# Changing a minibinder against a D-erythrulose reductase-like protein

The target, a D-erythrulose reductase-like protein from Leptotrombidium deliense: MIDNRRDGCAIVNLSSMVSHVATPAISVYGASKAAIDQITQTAALELGKYQIRVNAVNPGPVMTQILKEAPKGVINEIIGRMPLQRIARVNDLANFTAYLLSDKADMITGACIPIDGGYTAC

The starting 67-residue binder: GSSLRILVIRSKDPEMYRFAVEEVLRRLGDDFDTFRFIVLLSSPEAAEAFRRVRDRTPHVEAIFELL

Computed backbone of the complex, before any changes:
């Protein structure tokens, strides 16, 4: 894996906050996020000398089939808490994940980035 | 550029697996030698979604693990 002829490697930990609106447990999301963030930061520190970047994407609720089947009141509550007042689409996640994996993100490592319309900022 | 890309996916949502394989790969193109999906908390639906894509993308691997 580690080779001087390589320009480096990229790892993204995609922590999917399950789009279950029936159990909107902020503490469960926070605990899972904290673990992913710690693993990401530690791996970035240890692997940086090998030009291996390690980042995390922490998505919030995503408009998937599972979320569309949730009770409407729960969906409205989630949207009401978000600064952007809309649920992310899968393409929002894919765009940024691909960017972090690409050579365009060569100086980005150890980053833990929520993509949640601001849900966790409040 | 880098020759290896690794995406670690922890989700039970079938749409997350399908879109990660299709949408992330499409955006990356062919600027890498190997791309691996490490799919935690996998399901039969996830395995089927990746099987359909694997036949068309020989430099892509999927590893299904339970933690």
């Amino acid at each position: 894996m580690i080779d001087n002829r390589r320009d480096g490697c990229a790892i993204v930990n995609l922590s999917s906050m399950v789009s279950h609106v029936a159990t909107p447990a902020i503490s469960v999301y926070g605990a899972s996020k904290a673990a992913i963030d710690q693993i990401t930061q530690t791996a970035a520190l240890e692997l940086g000398k090998y030009q291996i970047r390690v980042n995390a994407v922490n998505p919030g609720p995503v408009m998937t089939q599972i979320l569309k089947e949730a009770p409407k009141g729960v969906i409205n509550e989630i949207i009401g808490r978000m600064p952007l007042q809309r649920i992310a689409r899968v393409n929002d996640l894919a765009n940024f994940t691909a960017y972090l994996l690409s050579d365009k993100a060569d100086m980005i490592t150890g980053a833990c980035i929520p993509i949640d319309g601001g849900y966790t900022a409040c | 550029g880098s020759s290896l890309r690794i995406l670690v996916i922890r989700s039970k949502d079938p749409e997350m697996y399908r879109f990660a394989v299709e949408e992330v790969l499409r955006r990356l193109g062919d600027d890498f030698d190997t791309f691996r999906f490490i799919v935690l908390l996998s399901s039969p639906e996830a395995a089927e979604a990746f099987r359909r894509v694997r036949d068309r993308t020989p430099h892509v691997e999927a590893i299904f693990e339970l933690l």

The binder's first strand pairs with the target's strand around Ala10 to Leu14, while its first helix lies against the target helix running from Val90 to Leu101. All structures and binding effects here come from prediction, not laboratory measurement. Each variant is compared with the template, the best design so far.

## 1. S3V/L4S

What would you expect from S3V/L4S? Roughly unchanged predicted binding, so the template stays.

At the start of the binder's strand, Ser4 keeps leucine's contact with target Cys9 and backbone bond to Ala10, adding one to Gly8. Val3 packs against target Arg5, where serine only grazed Gly8. Backbone pairing may matter more here than side-chain identity.

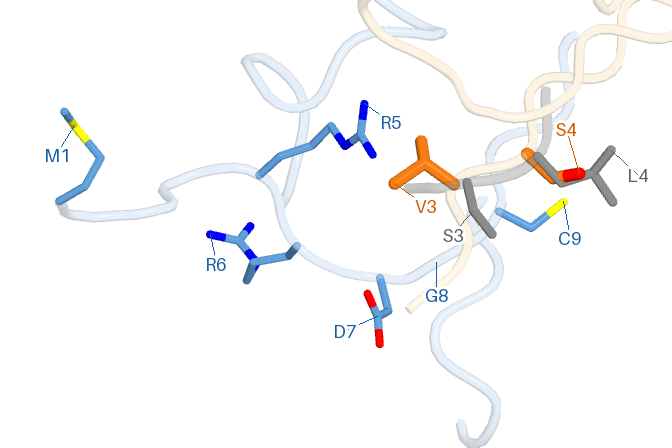
S3V/L4S near target Arg5, Gly8 and Cys9, with old side chains gray, new ones orange and target residues blue. Each close-up shows one of several predicted models, with close polar atoms joined by dashes; a bond that most other predictions lack is treated as absent in the text.

## 2. I9L/D13K

Is I9L/D13K worse than the template? Yes, it is predicted to bind far worse, with no reliable placement on the target.

Binder Ile9 only brushes target Leu14, but loop residue Asp13 hydrogen-bonds to Thr64 and touches Ile66. A longer, positive lysine may not reproduce that bond, though either change could be responsible.

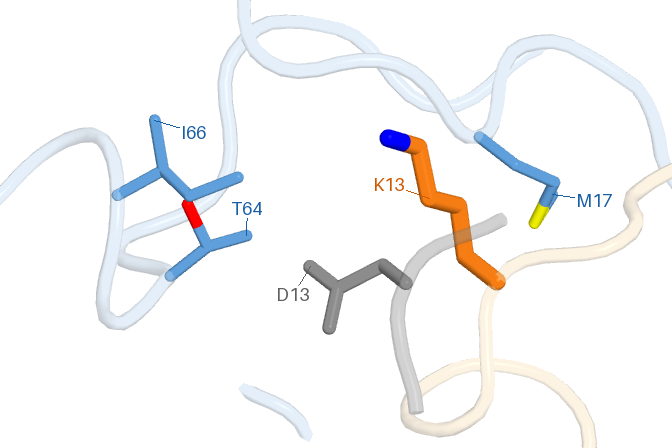
D13K with target Thr64 and Ile66.

## 3. L28K/F35N

What impact does L28K/F35N have? Predicted binding strength drops sharply, and no dependable complex emerges.

Leu28 in the binder's helix rests on target Ala98, Leu101 and Ser102, and Phe35 in its second strand also meets Leu101. Making both polar probably strips this patch of its hydrophobic cover.

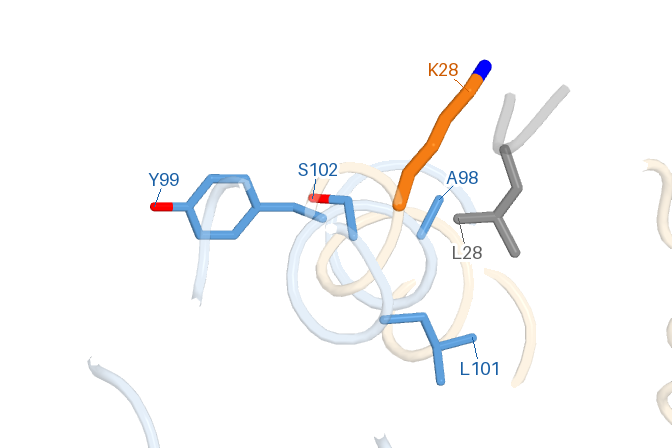
L28K overlaid on the template's pose, with target Ala98, Leu101 and Ser102.

## 4. S11K/P14Y

How does S11K/P14Y change binding? It severely erodes predicted binding, leaving the binder's position uncertain.

Binder Ser11 has no stable target contact and Pro14 only skims target Ile66, so the contacts don't explain this. Proline may help shape the start of the helix.

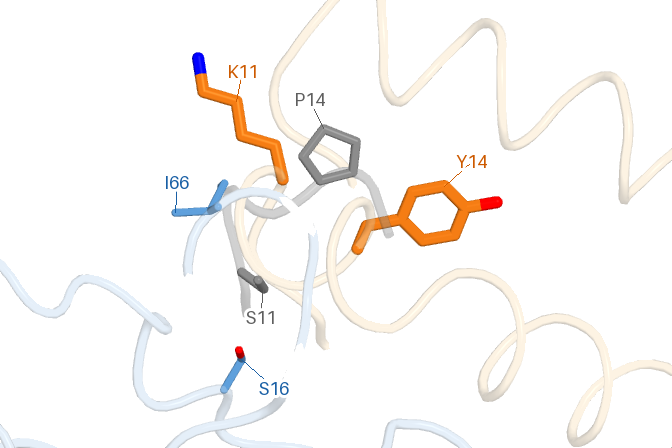
S11K/P14Y overlaid on the template's pose, with target Ser16 and Ile66.

## 5. M16I/R27L

What should happen with M16I/R27L? Expect weaker binding, with no trustworthy bound structure.

In the binder's helix, Met16 contacts target Leu93, while Arg27 lies along Ala94 and Ala98 and hydrogen-bonds to Asn95. Leucine cannot supply that side-chain bond, and branched isoleucine may lack methionine's reach.

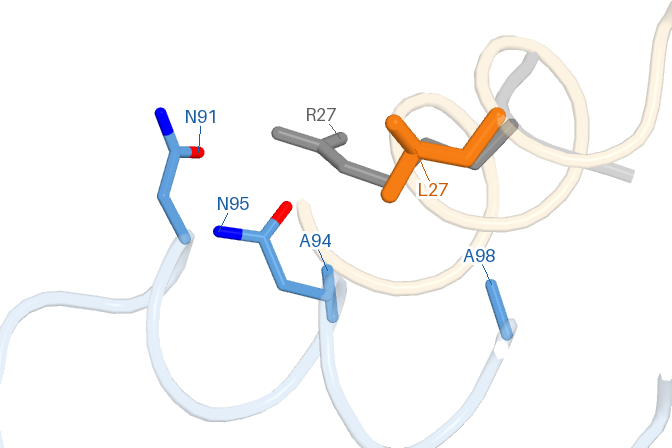
R27L with target Asn91, Ala94, Asn95 and Ala98.

## 6. G1Y/R27H

Does G1Y/R27H bind less well than the template? Yes, far less well in the prediction, which cannot place it reliably.

The binder's terminal Gly1 hardly meets target Asp7. Histidine at 27 can hydrogen-bond but may be too short to reach target Asn95. Both replacements of Arg27 accompany losses, though neither comes alone.

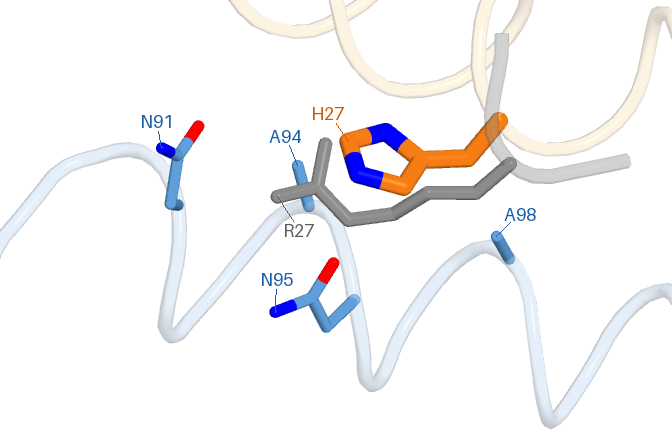
R27H with target Asn91, Ala94, Asn95 and Ala98.

## 7. R5H/E23S

What is the effect of R5H/E23S? Modelled binding strength falls steeply, and the binding arrangement is unresolved.

Although near the target's like-charged Arg53, binder Arg5 forms a salt bridge with Asp103, packs against Leu101 and bonds to its backbone. Shorter, mostly neutral histidine probably cannot do all this. Binder Glu23 only grazes target Asn91 and Ala94.

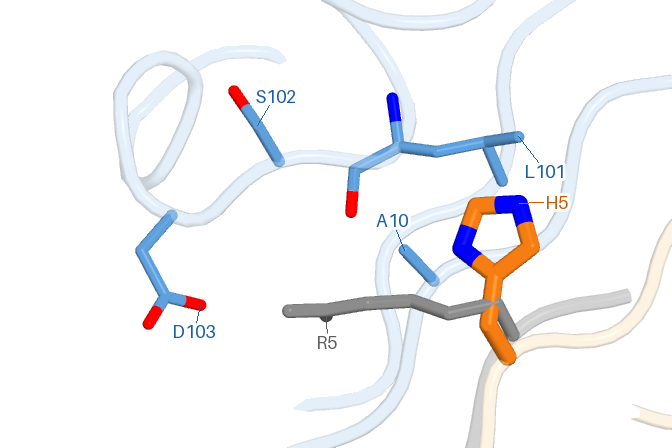
R5H overlaid on the template's pose, with target Leu101, Ser102 and Asp103.

## 8. L7I/V8A

What does L7I/V8A do to binding? It greatly weakens predicted binding, with no convincing docked structure.

Both changes sit in the binder's pairing strand. Leu7 contacts target Val12 and Thr97, while Val8 touches Asn13 and makes backbone bonds to Val12 and Leu14. Alanine offers less packing and favors strands less than valine, which may loosen the pairing.

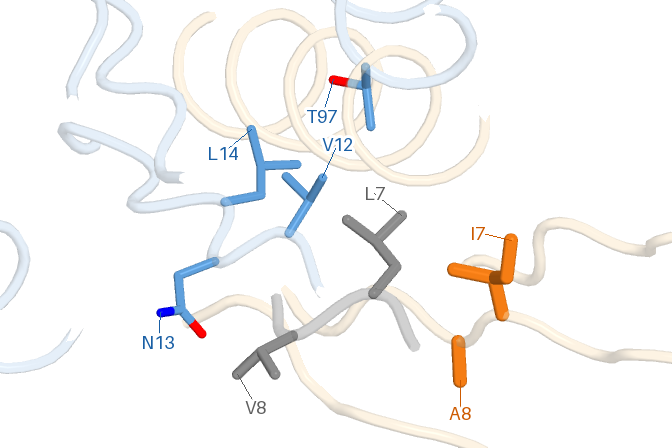
L7I/V8A overlaid on the template's pose, with target Val12, Asn13, Leu14 and Thr97.

## 9. R10Y/M16F

What would you anticipate from R10Y/M16F? Expect stronger binding, making this the new template.

Where binder Arg10 only brushed target Leu14, Tyr10 forms backbone bonds with Leu14 and Ser16 and touches Ser15, extending the pairing. Phe16 keeps methionine's contact with target Leu93 and adds Val62, Thr64 and Val90, so its ring seems to fill this largely hydrophobic surface better. Binder Tyr17 also gains contact with Leu14 and Ser16. The two changes' contributions cannot be separated.

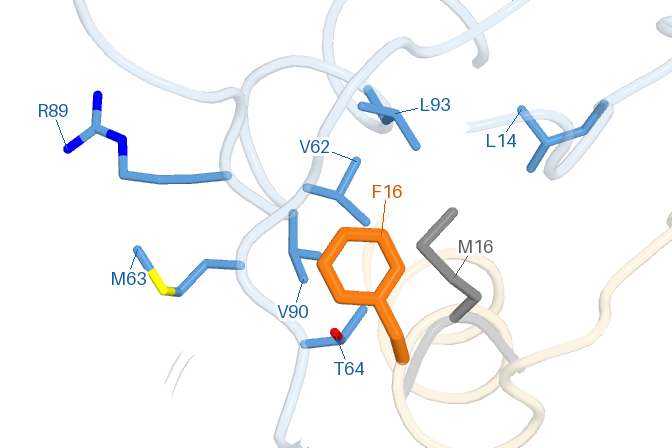
M16F with target Leu14, Val62, Thr64, Val90 and Leu93.

## 10. I6V/F32Y

Is I6V/F32Y weaker than the template? Yes, it is predicted to be weaker.

Binder Val6 retains isoleucine's backbone bonds to target Ala10 and Val12 and its contact with Ile11. Unlike phenylalanine, loop residue Tyr32 engages the target, touching Ser102 and bonding to the Asp103 backbone. However, binder Ser2 and Leu4 lose backbone bonds to target Asp7 and Gly8, and that fraying may outweigh the gain.

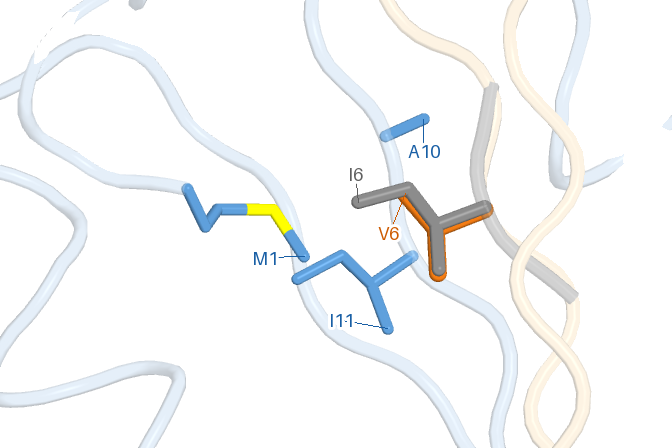
I6V with target Ala10 and Ile11.

## 11. Y10D/K12G

How does Y10D/K12G affect binding strength? Predicted strength decreases.

Binder Asp10 gains a salt bridge with target Lys33 but gives up tyrosine's backbone bonds to Leu14 and Ser16, apparently a poor trade. Gly12 loses only lysine's faint contact with Ser16, though it may also loosen the loop.

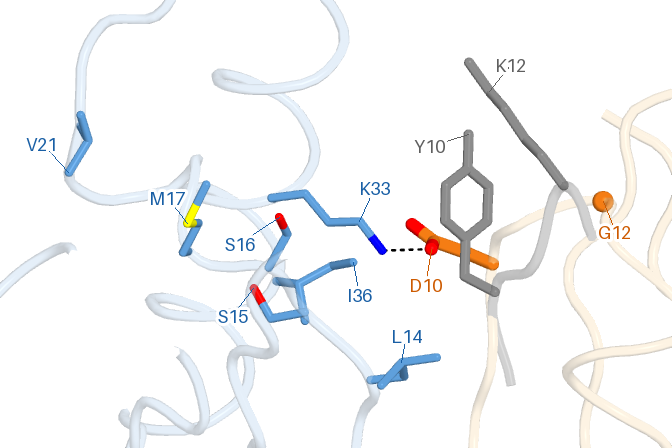
Y10D/K12G with target Leu14, Ser16 and Lys33.

## 12. F16L/A20P

What happens to binding with F16L/A20P? Predicted binding deteriorates badly.

Binder Leu16 keeps none of phenylalanine's steady contacts with target Val62, Thr64, Val90 and Leu93. Pro20 packs against Val90 and Leu93, where alanine barely reached the target, but proline within a helix tends to distort it. Lost bulk and distortion could both contribute.

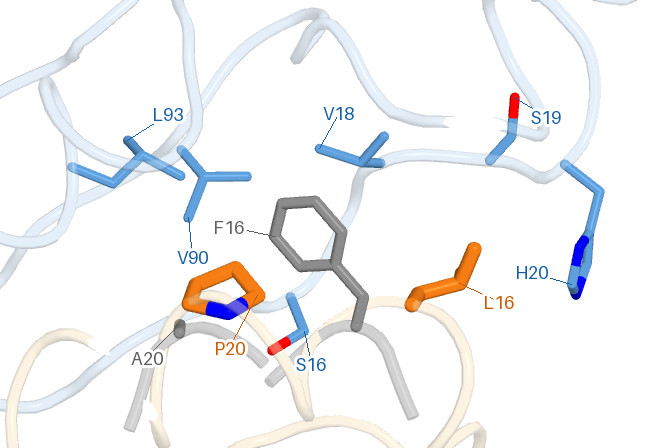
F16L/A20P with target Val90 and Leu93, the template overlaid on the variant's pose.

## 13. I6L/E23A

What would you expect of I6L/E23A? Much weaker predicted binding, with no dependable placement.

Binder Ile6 sits mid-strand against target Ile11, and leucine lacks its strand-favoring branch next to the backbone. In this template Glu23 rests on target Val90, a contact alanine may be too short to keep.

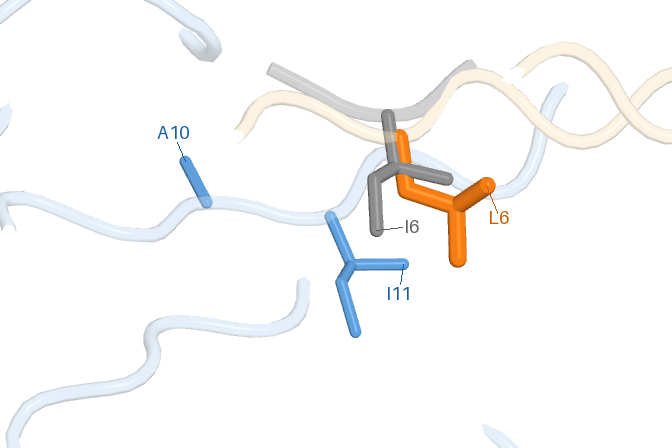
I6L with target Ala10 and Ile11.

## 14. V8I/Y17G

Is V8I/Y17G worse than the template? No, it is predicted to bind better and becomes the template.

Binder Ile8 keeps valine's backbone bonds to target Val12 and Leu14, but packs against hydrophobic Ile11 instead of polar Asn13. Gly17 gives up tyrosine's contacts with Leu14 and Ser16. Meanwhile binder Phe16 reaches Leu14, and Tyr10 hydrogen-bonds to Asn13, although Asp13 loses its packing on target Thr64. Better strand packing, room freed for Phe16, or both may explain the gain.

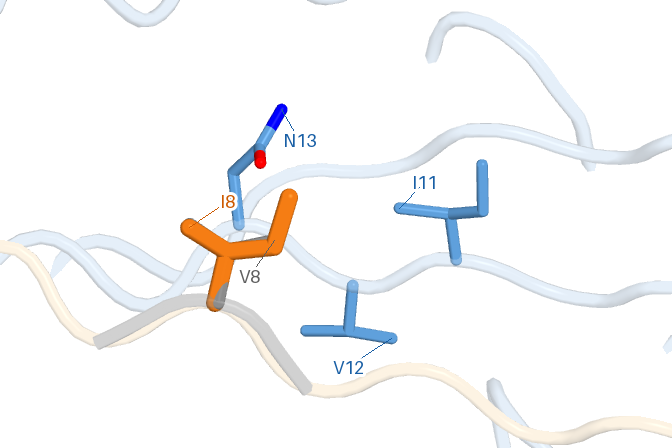
V8I with target Ile11, Val12 and Asn13.

## 15. I8T/Y10D

What impact does I8T/Y10D have? Computed binding strength declines.

Binder Thr8 preserves the backbone pairing but exchanges packing on target Ile11 for a hydrogen bond to Asn13. Asp10 again pairs with Lys33, losing tyrosine's contacts with Asn13 and Ile36 and its backbone bond to Leu14. The new polar interactions seem not to repay the lost packing.

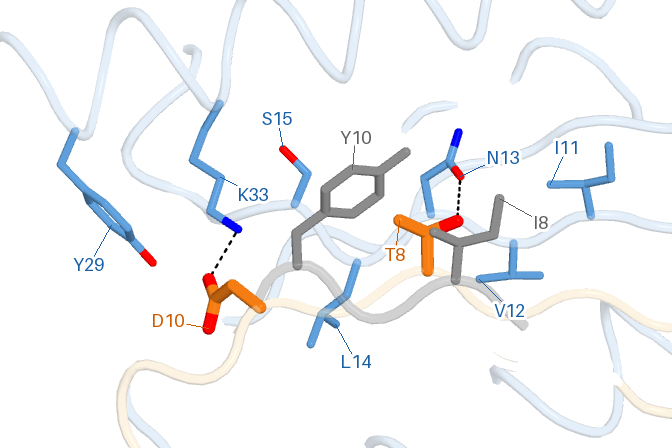
I8T/Y10D with target Ile11, Asn13, Leu14 and Lys33.

## 16. I6V/D31R

How does I6V/D31R alter binding? It erodes predicted binding heavily.

Binder Val6 again keeps isoleucine's contacts. Arg31 removes a negative charge near target Asp103 but finds no steady partner, and binder Val24 loses target Ala94 and Thr97. These shifts don't clearly explain so large a drop.

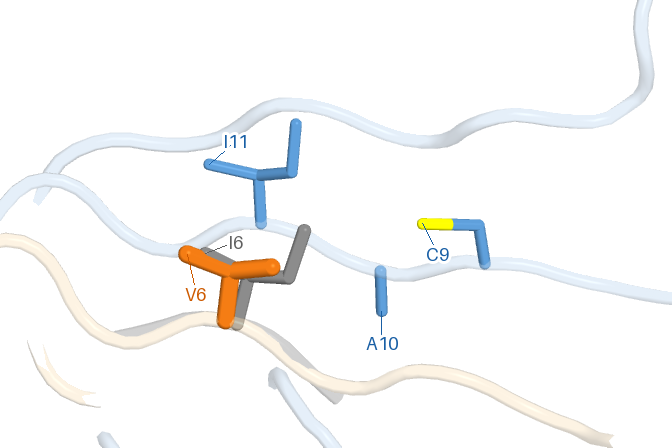
I6V with target Cys9, Ala10 and Ile11.

## 17. Y10I/L28I

What should follow from Y10I/L28I? Expect weaker binding.

Binder Ile10 keeps the backbone bond to target Leu14 and the contact with Ile36, but loses tyrosine's hydrogen bond to Asn13. Ile28 still touches Ala98 but no longer Leu101. Both remain hydrophobic, so shape and hydrogen bonding probably matter too.

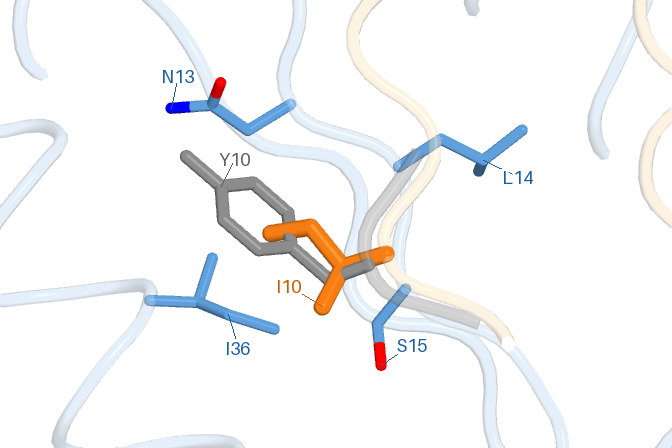
Y10I with target Asn13, Leu14 and Ile36.

## What the target wants

The best design is variant 14, carrying V8I/R10Y/M16F/Y17G and predicted, with a confident interface, to bind far better than the start: GSSLRILIIYSKDPEFGRFAVEEVLRRLGDDFDTFRFIVLLSSPEAAEAFRRVRDRTPHVEAIFELL

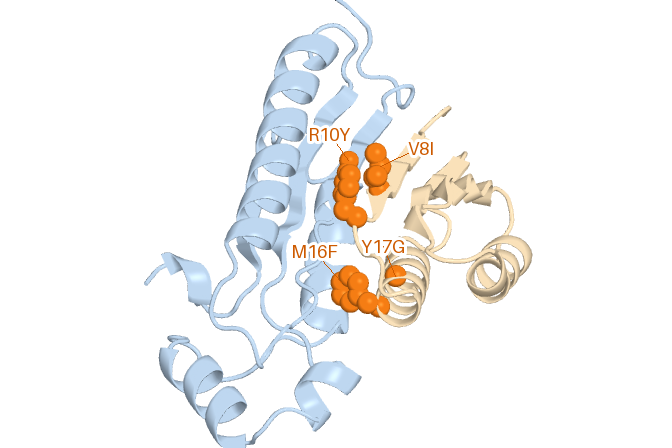
The final complex, with the target pale blue, the binder pale orange and the changed side chains as orange spheres.

Changes come in pairs throughout, so preferences at single positions are inferences. The predictions favor a binder strand paired with target Gly8 to Leu14. Position 4 tolerates serine, while isoleucines at 6 and 8 cover target Ile11 and Leu7 meets Val12. Binder Arg5 supplies a long, positive side chain for target Asp103, and Tyr10 combines packing on Ile36 with a hydrogen bond to Asn13.

Along the binder's helix, the predictions favor aromatic Phe16 against target Leu14, Val62 and Leu93, with no need for a large side chain at 17. Phe19 and Glu23 cover target Val90, Val24 meets Ala94 and Thr97, and Leu28 reaches Ala98 and Leu101. Arg27 provides the length and hydrogen bonding for target Asn91 and Asn95.

They disfavor shortening either arginine, replacing Ile6 even conservatively, putting proline mid-helix, and trading hydrophobic packing at 8, 10 or 28 for polar groups, even when a salt bridge results.